A minibinder against a Eubacteriales protein phosphatase, mutation by mutation

The target is a protein phosphatase from Eubacteriales; the chain used here may be only one domain of it.

Target sequence: MLKAYGKTDRGKVRVNNQDSFAIKSLSDTALLIVVCDGMGGEKGGNIASRNAVNIITQHISSNYREDYDQNSIRNMMLSAVSVANALVFEMAKKDETLAGMGTTLVACVVRNNLAHIVHAGDSRAYLVKGSEIYRMTRDHSVVQMLIENGELTEAEAAVHPKKHYITRALGVDSTLDAEYNEIVFTEGQILLICTDGLTNHVEEGTLLQTLLQTAADEVPQRLIDLANAHGGADNITAVVLCNR

Starting minibinder sequence: NMTPEEKKARAEIAFKKYKKALKEPGKSAEAMRYIAEAFLLTRDPKYLDYIAELLERMDTSNIANPDRFSLSVELN

Predicted starting complex, target first:
């Protein structure tokens, strides 16, 4: 039994909310979550994230069939991302005020004890399994690339001047190399999909404690309250998915 | 493996199906499938204009939240 609860909040500092998300039932047993963190100025970021959420949601809802196998789900999700990337890219080409707009993406289709995840950027998916939390996405960021090259530690990355620079985003180039993964998602497990407005303020240990100790429908607000209590510097989005 | 000419021909068929679906009430999802197919086959930007127009017709502008927004979905 799948239950998902999501919330977005502007935060304490930003003048508008450039995060966008959707939760959609694809069938009685399948669920779609899409989370986008928009960028590229006050106007462009909102347009990029809203359009990405809209087209990905509509494409997947329109193409989804209950008899799809795993490869068909993967291809459907990658096609949705490709259409969304092209749409946002073309919008930016046609309007100078939107130049450079783009968005991060985490999209997740959950069915048959699998979470199908496609992502680009530094929005994240976490899995809570038993009493442990696992980061299921790797950030597409300058600091993550430097960590993987052996040039930075995790501690150095957390305070690095370029810690907010991402290396992949939807809508910035004519093509997008989105990263696709599948994870086992069974009864009793929790999936958290969120933007960096949460994770920049709330450590993984606190995420885990909150996810284990708070009623699922209250989790998104509790996480937003924690981020805002620590400054609320950015837009904050959290979607929690329970398999019970 | 399709040639560029085959892809273009299939895209024109998909575009005709898109236009037919637009004329029928309740066929917006079908229309979305056809126009997205035409784009993915050809990468011709003209199809992106039709996708944008269809999204406006589907009245999906309320998915994003300007400041605060919440959703919940529970499957039984």
């Amino acid at each position: 039994m799948l239950k998902a609860y999501g919330k977005t909040d502007r935060g304490k500092v930003r003048v508008n909310n450039q995060d966008s998300f959707a939760i959609k039932s694809l069938s009685d047993t399948a669920l779609l979550i899409v989370v986008c963190d928009g960028m590229g100025g006050e106007k462009g970021g909102n347009i990029a994230s809203r359009n990405a959420v809209n087209i990905i949601t509509q494409h997947i809802s329109s193409n989804y069939r209950e008899d799809y196998d795993q490869n068909s789900i993967r291809n459907m999700m990658l096609s949705a991302v490709s259409v969304a990337n092209a749409l946002v890219f073309e919008m930016a080409k046609k309007d100078e005020t939107l130049a450079g707009m783009g968005t991060t993406l985490v999209a997740c289709v959950v069915r048959n004890n699998l979470a199908h995840i496609v992502h680009a950027g530094d929005s994240r998916a976490y899995l809570v399994k038993g009493s442990e939390i696992y980061r299921m996405t790797r950030d597409h960021s300058v600091v993550q690339m430097l960590i993987e090259n052996g040039e930075l530690t995790e501690a150095e990355a957390a305070v690095h001047p370029k810690k907010h620079y991402i290396t992949r985003a939807l809508g910035v180039d004519s093509t997008l190399d989105a990263e696709y993964n599948e994870i086992v998602f069974t009864e009793g497990q929790i999936l958290l999909i969120c933007t960096d407005g949460l994770t920049n303020h709330v450590e993984e240990g606190t995420l885990l404690q909150t996810l284990l100790q708070t009623a699922a429908d209250e989790v998104p607000q509790r996480l937003i309250d924690l981020a805002n209590a620590h400054g609320g510097a950015d837009n904050i989005t959290a979607v929690v998915l329970c398999n019970r | 493996n399709m040639t560029p000419e085959e892809k273009k021909a299939r895209a024109e068929i998909a575009f005709k199906k898109y236009k037919k679906a637009l004329k029928e009430p309740g066929k917006s999802a079908e229309a979305m499938r056809y126009i997205a197919e035409a784009f993915l086959l050809t990468r011709d930007p003209k199809y992106l204009d039709y996708i944008a127009e269809l999204l406006e017709r589907m009245d999906t502008s309320n998915i994003a939240n300007p400041d605060r927004f919440s959703l919940s979905v529970e499957l039984n």

Everything below, structures and outcomes alike, is computed by modelling the complex and judging its interface; nothing has been measured in a lab.

1. Leu75Arg, made on the starting design, is predicted to bind more weakly, so the starting design remains the incumbent. Binder Leu75 lies in the loop near the C-terminus. Its backbone pairs with the backbone of target Leu2, while its side chain packs against target Leu2, Ser25, Asp28, Thr29, Ala30 and Leu31. The model finds no reliable placement for the arginine variant, so its new contacts can't be read. A likely reason for the loss is that a long, charged side chain is a poor replacement for a greasy one in a spot that includes Leu2, Ala30 and Leu31.

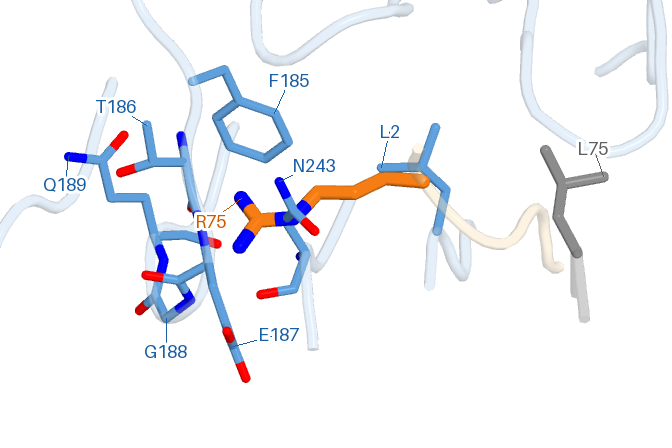
Leu75Arg laid onto the earlier design's pose, with the old side chain in gray, the new one in orange and target residues in blue, among them Leu2 and Asn243. In every panel, a dashed line is a polar contact in that particular model; a bond that most other predictions lack is treated as absent in the text.

2. Leu48Gln + Ile63Asn comes out behind the incumbent in the prediction, and neither mutation is kept. Binder Leu48, in helix 3, packs against target Ala86, Leu87 and the chain of Glu90. Binder Ile63, in the loop after that helix, rests on target Asn54. Both changes swap a hydrophobic side chain for a polar one, which probably costs packing, most obviously beside Ala86 and Leu87. The variant's own pose is too uncertain to confirm this, and the round can't say which mutation does more harm.

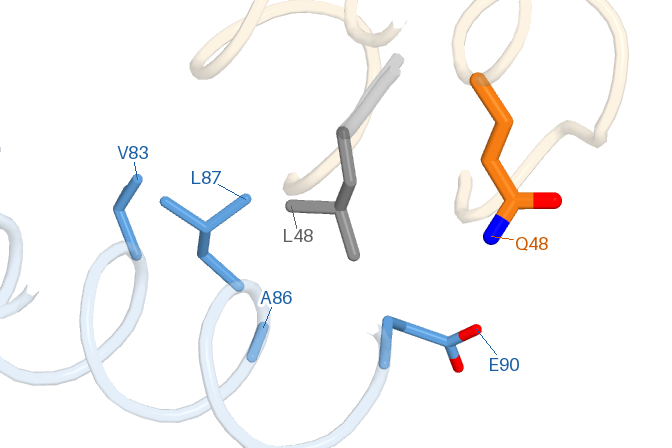
Leu48Gln laid onto the earlier design's pose, with target residues Val83, Ala86, Leu87 and Glu90.

3. Asp49Glu + Arg68His + Leu75Asn is predicted to be severely damaging, and the incumbent stands. In the incumbent, binder Asp49 in helix 3 forms a salt bridge with target Lys94, and binder Arg68 in the C-terminal loop forms another with target Asp9. Leu75 fills the same largely hydrophobic spot as in round 1. Glutamate keeps the negative charge at 49, whereas histidine is a weaker positive partner than arginine and asparagine gives up leucine's greasy surface. Those last two look like the more probable culprits, but the variant has no trustworthy pose and the three effects can't be separated.

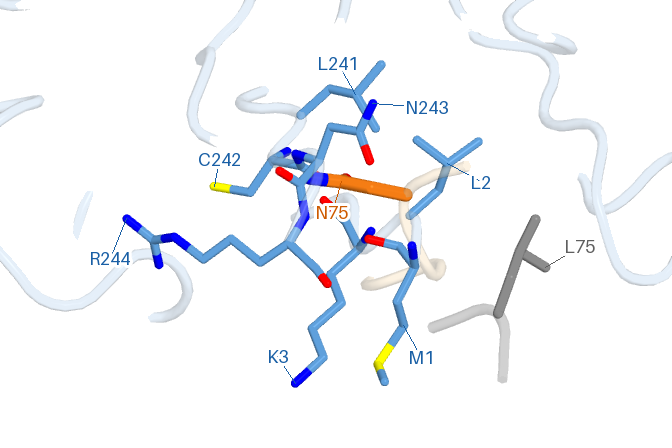
Leu75Asn laid onto the earlier design's pose, with nearby target residues including Leu2, Lys3 and Leu241.

4. Leu40Glu + Met58Phe + Thr60Asp is predicted to be tolerated: it ranks about level with the incumbent, which therefore keeps its place. Binder Leu40, in helix 2, packs on target Val83. Glutamate keeps that contact and adds hydrogen bonds to target His59 and Ser79. In the loop after helix 3, Phe58 packs on target Gln58 just as Met58 did, while residue 60 goes from a light brush with target Asn54 to no lasting contact. The polar neighbours His59 and Ser79 plausibly make an acid acceptable at 40, although the new hydrogen bonds bring no overall gain.

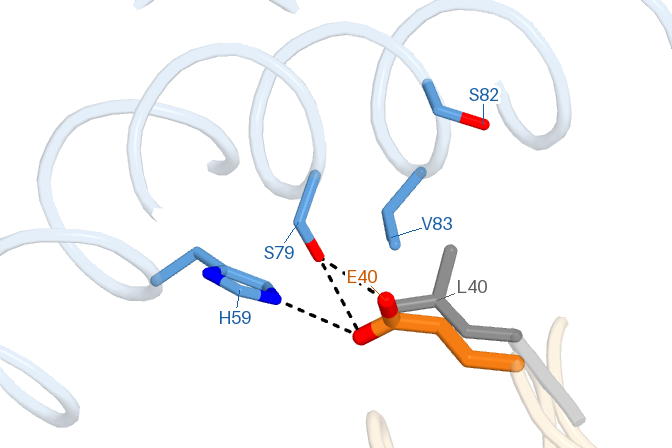
Leu40Glu beside target residues His59, Ser79, Ser82 and Val83.

5. Arg43Tyr, tested alone, has a strongly negative predicted effect, and the incumbent is unchanged. Binder Arg43 sits in the loop after helix 2 and hydrogen-bonds to target Ser82. Tyrosine can also form hydrogen bonds, but it is aromatic, uncharged and less flexible, so it may not replace arginine here. The variant's placement is unreliable, and losing one hydrogen bond doesn't obviously account for so large a drop.

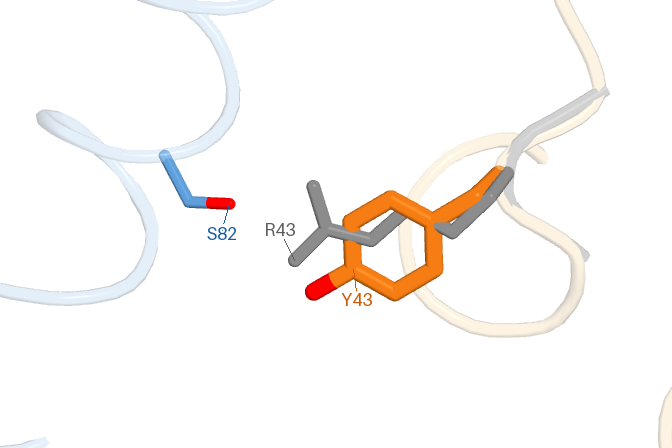
Arg43Tyr laid onto the earlier design's pose, with target Ser82.

6. Met58Phe + Asn62Asp + Leu71Gln comes out ahead in the prediction and becomes the new incumbent, so all three mutations are carried forward. Phe58 again packs on target Gln58, as Met58 did. Binder residue 62, in the loop after helix 3, has no lasting contact as asparagine but forms a salt bridge with target Lys24 as aspartate. In strand 1, residue 71 keeps its backbone pairing with target Gly6 and its packing on Phe21 and Ile23. Glutamine loses the contact with Ala22 and gains a side-chain hydrogen bond to the backbone of Ile23. Elsewhere, binder Met32 now reaches target His59. The opposite charges at 62 offer the simplest explanation, but the mutations arrive together and none can claim the credit.

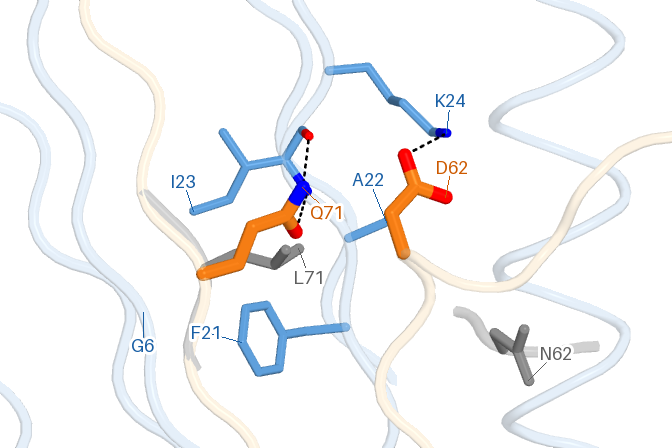
Leu71Gln and Asn62Asp beside target residues Gly6, Phe21, Ala22, Ile23 and Lys24.

7. Pro45Leu + Arg68Lys + Leu75Glu is predicted to bind far more weakly than the incumbent, and none of it is kept. Leu45, in helix 3, does pack on target Glu90, which Pro45 only grazes, and neighbouring Ile51 picks up target Leu87. Lys68, however, loses the salt bridge to target Asp9 and is left with a faint touch on Thr8. Glu75 keeps its backbone pairing with target Leu2 and gains a hydrogen bond to Ser25, but its packing shrinks to Ser25 and Leu31. An acid near target Asp28 is probably unwelcome as well, though the round doesn't isolate position 75.

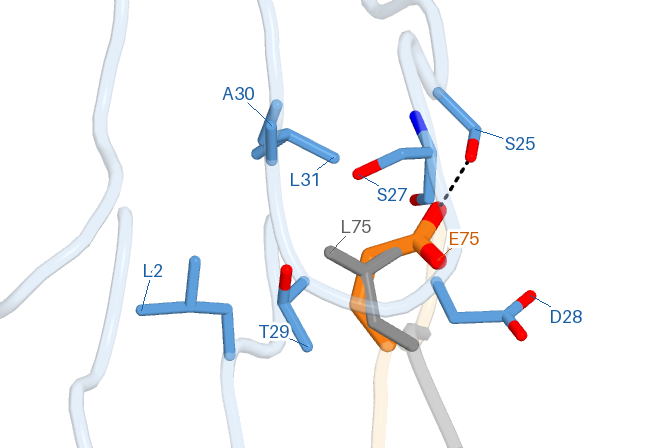
Leu75Glu beside target residues Leu2, Ser25, Ser27, Asp28, Thr29, Ala30 and Leu31.

8. Ala36Thr + Gln71Leu is predicted to be advantageous and replaces the incumbent, which puts residue 71 back to its original leucine. Binder Ala36, in helix 2, barely meets target His59; the larger threonine packs on both His59 and Val83. Leu71 recovers packing on target Ala22 alongside Phe21 and Ile23, keeps the backbone pairing with Gly6, and gives up glutamine's hydrogen bond to Ile23. Leu55 also gains target Asn54, while Met32 loses His59. Added packing at both mutated positions fits the improvement, but how much each contributes is unknown.

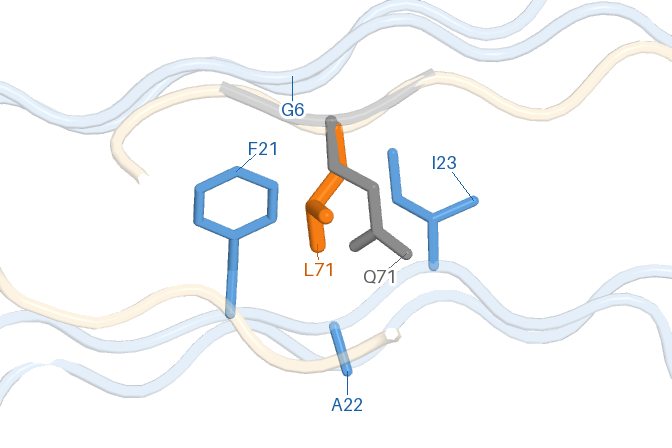
Gln71Leu beside target residues Gly6, Phe21, Ala22 and Ile23.

9. Arg33Ile + Ala52Glu + Ser72Asn makes no real difference in the prediction, so the incumbent stays. Binder Arg33, in helix 2, uses its side chain to hydrogen-bond to the backbone of target Ser62 and packs on Ser62 and Asn63; isoleucine keeps only the packing on Ser62. In helix 3, Glu52 packs on target Met91, where Ala52 merely brushes Leu87. In strand 1, Asn72 packs on target Tyr5 just as Ser72 does. Ile51 also gains target Ile55. Contacts won in helix 3 may be offsetting those lost at 33, so this doesn't show that arginine is dispensable.

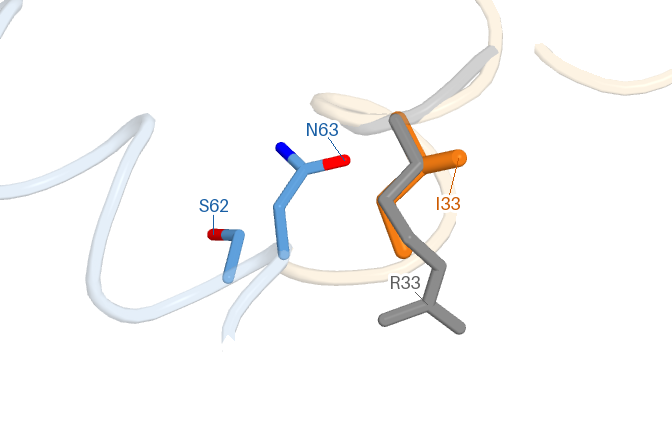
Arg33Ile beside target residues Ser62 and Asn63.

10. Arg43His + Leu71Asp is predicted to be highly damaging, and the incumbent holds. His43 only grazes target Ser82, where Arg43 has a hydrogen bond. Asp71 retains the backbone pairing with target Gly6 but loses all the side-chain packing on Phe21, Ala22 and Ile23. The disturbance spreads: Asp62 loses its salt bridge with target Lys24, and Ile63 comes away from Val53 and Asn54. A small, charged side chain is likely a bad match for the hydrophobic patch under residue 71, yet the change at 43 may share the blame.

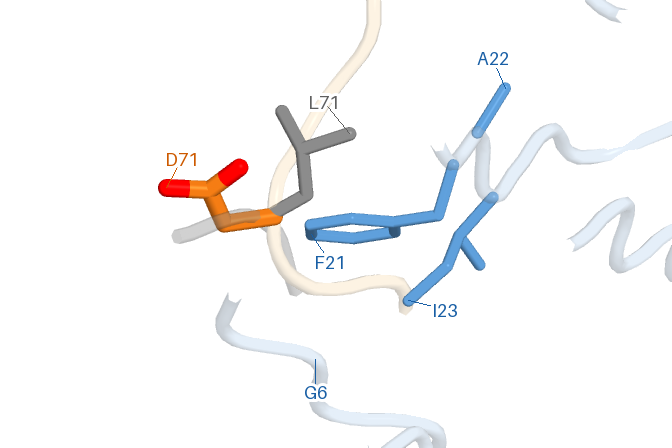
Leu71Asp beside target residues Gly6, Phe21, Ala22 and Ile23.

11. Leu40Met + Ala64Leu falls far behind the incumbent in the prediction and is dropped. At position 40, methionine actually widens the packing, from target Val83 alone to Ser79, Ser82 and Val83. Ala64, in the loop before strand 1, pairs its backbone with that of target Phe21 and packs on the same residue; Leu64 loses both and lands on Arg50 instead. Leucine is bulkier than alanine and may simply not fit there. That makes position 64 the likelier source of trouble, though the pair was never split.

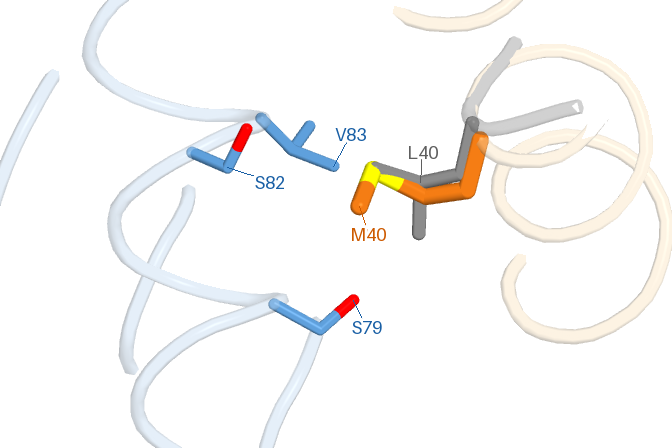
Leu40Met beside target residues Ser79, Ser82 and Val83.

12. Phe69Lys, a single mutation, has a positive predicted effect and becomes part of the new incumbent. Binder residue 69 lies in the loop leading into strand 1, and its backbone pairs with that of target Thr8 both before and after. In the incumbent being replaced, the phenylalanine side chain has no clear packing partner, so a charged, water-friendly one may suit the position better. The lysine side chain makes no evident contact either. The only other change is Ile51 packing on target Ile55, so the contacts explain the gain only in part.

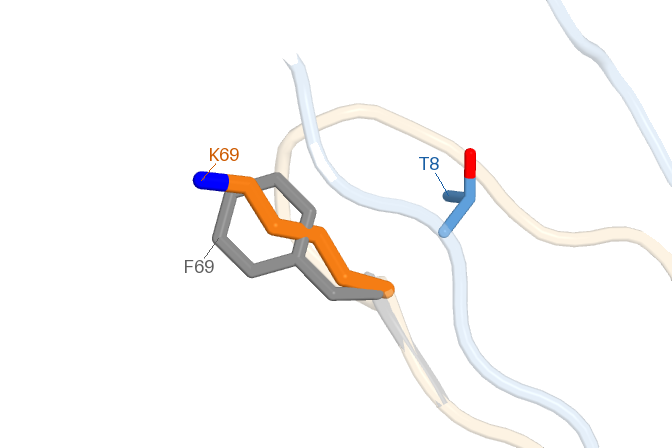
Phe69Lys beside target residue Thr8.

13. Met32Asn + Phe58Leu + Val73Asn is predicted to bind much more weakly, and the incumbent is kept. In helix 2, Asn32 hydrogen-bonds to target Ser62 and to the backbone of Gln58, but Met32's packing on Ile55 and Ser62 disappears. Leu58 still packs on target Gln58. In strand 1, Asn73 keeps its backbone pairing with target Ala4 and its packing on Leu31 but loses Ile23. Thr36, Ile51 and Glu74 also drop contacts with Val83, Ile55 and Tyr5. The polar replacements at 32 and 73 probably cost more in hydrophobic packing than the hydrogen bonds return, though no single mutation is isolated.

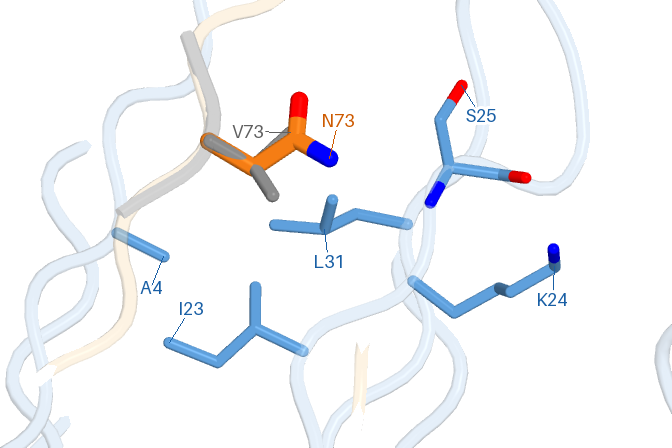
Val73Asn beside target residues Ala4, Ile23, Lys24, Ser25 and Leu31.

14. Arg33Gln + Leu55Tyr + Asp62Trp has a large negative predicted effect and leaves the incumbent in place. Gln33 keeps the hydrogen bond to the backbone of target Ser62 but packs only on Asn63. In helix 3, Tyr55 trades target Asn54 for Leu87 while holding Ile55 and Gln58. Trp62 keeps its backbone pairing with target Ile23 and packs on Lys24, Thr57 and Gln58, but it has no charge with which to hold Lys24. Met32 and Ile51 both lose Ile55, and Thr36 loses Val83. The missing salt bridge is a reasonable suspect, as is the bulk of the new aromatics.

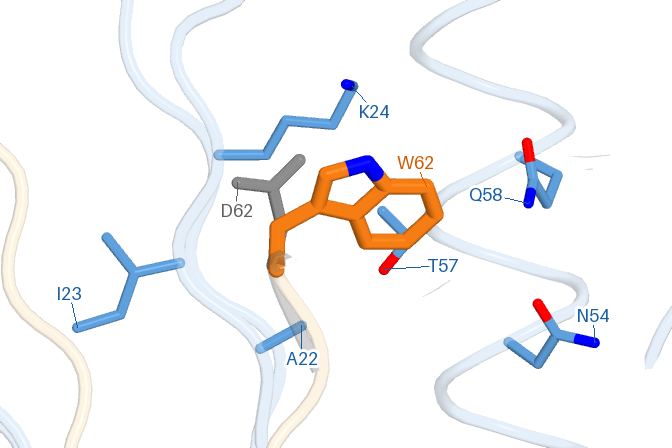
Asp62Trp beside target residues Ala22, Ile23, Lys24, Asn54, Thr57 and Gln58.

15. Asp62Gln + Pro66Asp + Asn76Leu is predicted to be damaging, and the incumbent is retained. Gln62 loses both the salt bridge with target Lys24 and the backbone pairing with Ile23, leaving light touches around Phe21 to Lys24. Asp66, in the C-terminal loop, gains a hydrogen bond from its backbone to target Asn17. Leu76, at the C-terminal end, brushes target Met1 and Asp28 no more firmly than Asn76 does. Glutamine is close to aspartate in character but uncharged, so losing the attraction to Lys24 is the plainest explanation, with the usual caution about combined mutations.

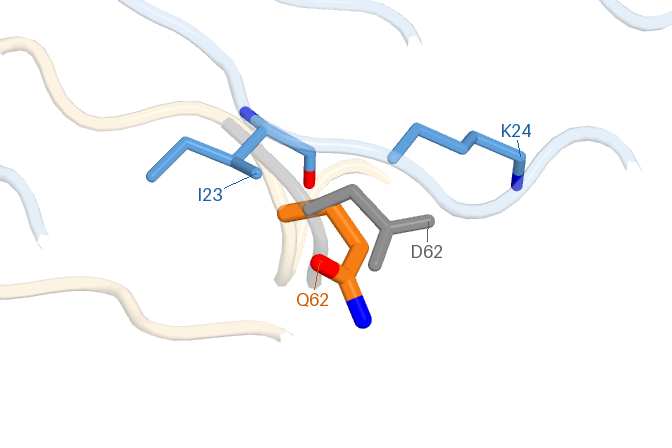
Asp62Gln beside target residues Ile23 and Lys24.

The best design overall is the one from round 12. It differs from the start by Ala36Thr, Met58Phe, Asn62Asp and Phe69Lys, and is predicted to bind far more tightly than the starting design.

Overall best sequence: NMTPEEKKARAEIAFKKYKKALKEPGKSAEAMRYITEAFLLTRDPKYLDYIAELLERFDTSDIANPDRKSLSVELN

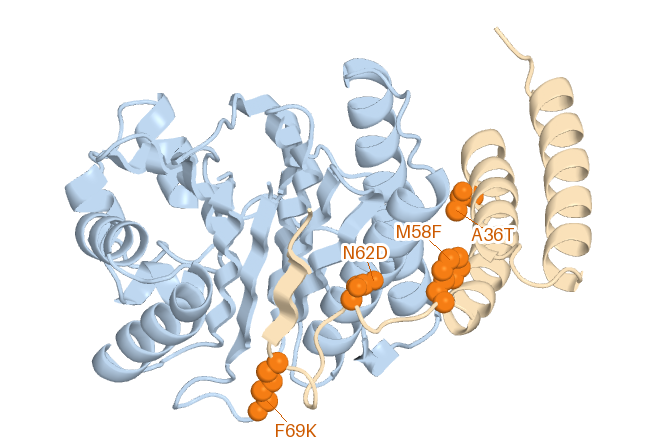
The whole final complex, with the target in pale blue, the binder in pale orange and the side chains that differ from the start as orange spheres.

What does this target want from a binder? The predictions favor a hydrophobic C-terminal segment that pairs with the target's edge through its backbone. Leu75 is the clearest case: arginine alone hurts there, and asparagine and glutamate both appear in heavily losing combinations. Leucine also looks best at 71, where glutamine is workable in one combination and aspartate features in a badly losing one. Valine at 73 and a small alanine at 64 are sensible to keep, on thinner evidence.

Charge matters where the target offers a partner. Favor aspartate at 62 to face Lys24, since both tryptophan and glutamine there sit in losing rounds. Keep Arg43 near Ser82, because tyrosine alone is strongly damaging. Arg68 opposite Asp9 and Asp49 opposite Lys94 also look worth preserving, though neither is tested alone. Lysine at 69 is the one gain that a single mutation isolates.

On the helices, favor hydrophobic side chains at 32, 48 and 55, and threonine at 36 to fill space beside His59 and Val83. Position 40 seems more forgiving, since glutamate is tolerated there in combination. Phenylalanine at 58 is compatible with good designs, but its own benefit is unproven. Above all, avoid trading buried greasy contact for a few new hydrogen bonds: in these predictions, that exchange rarely pays.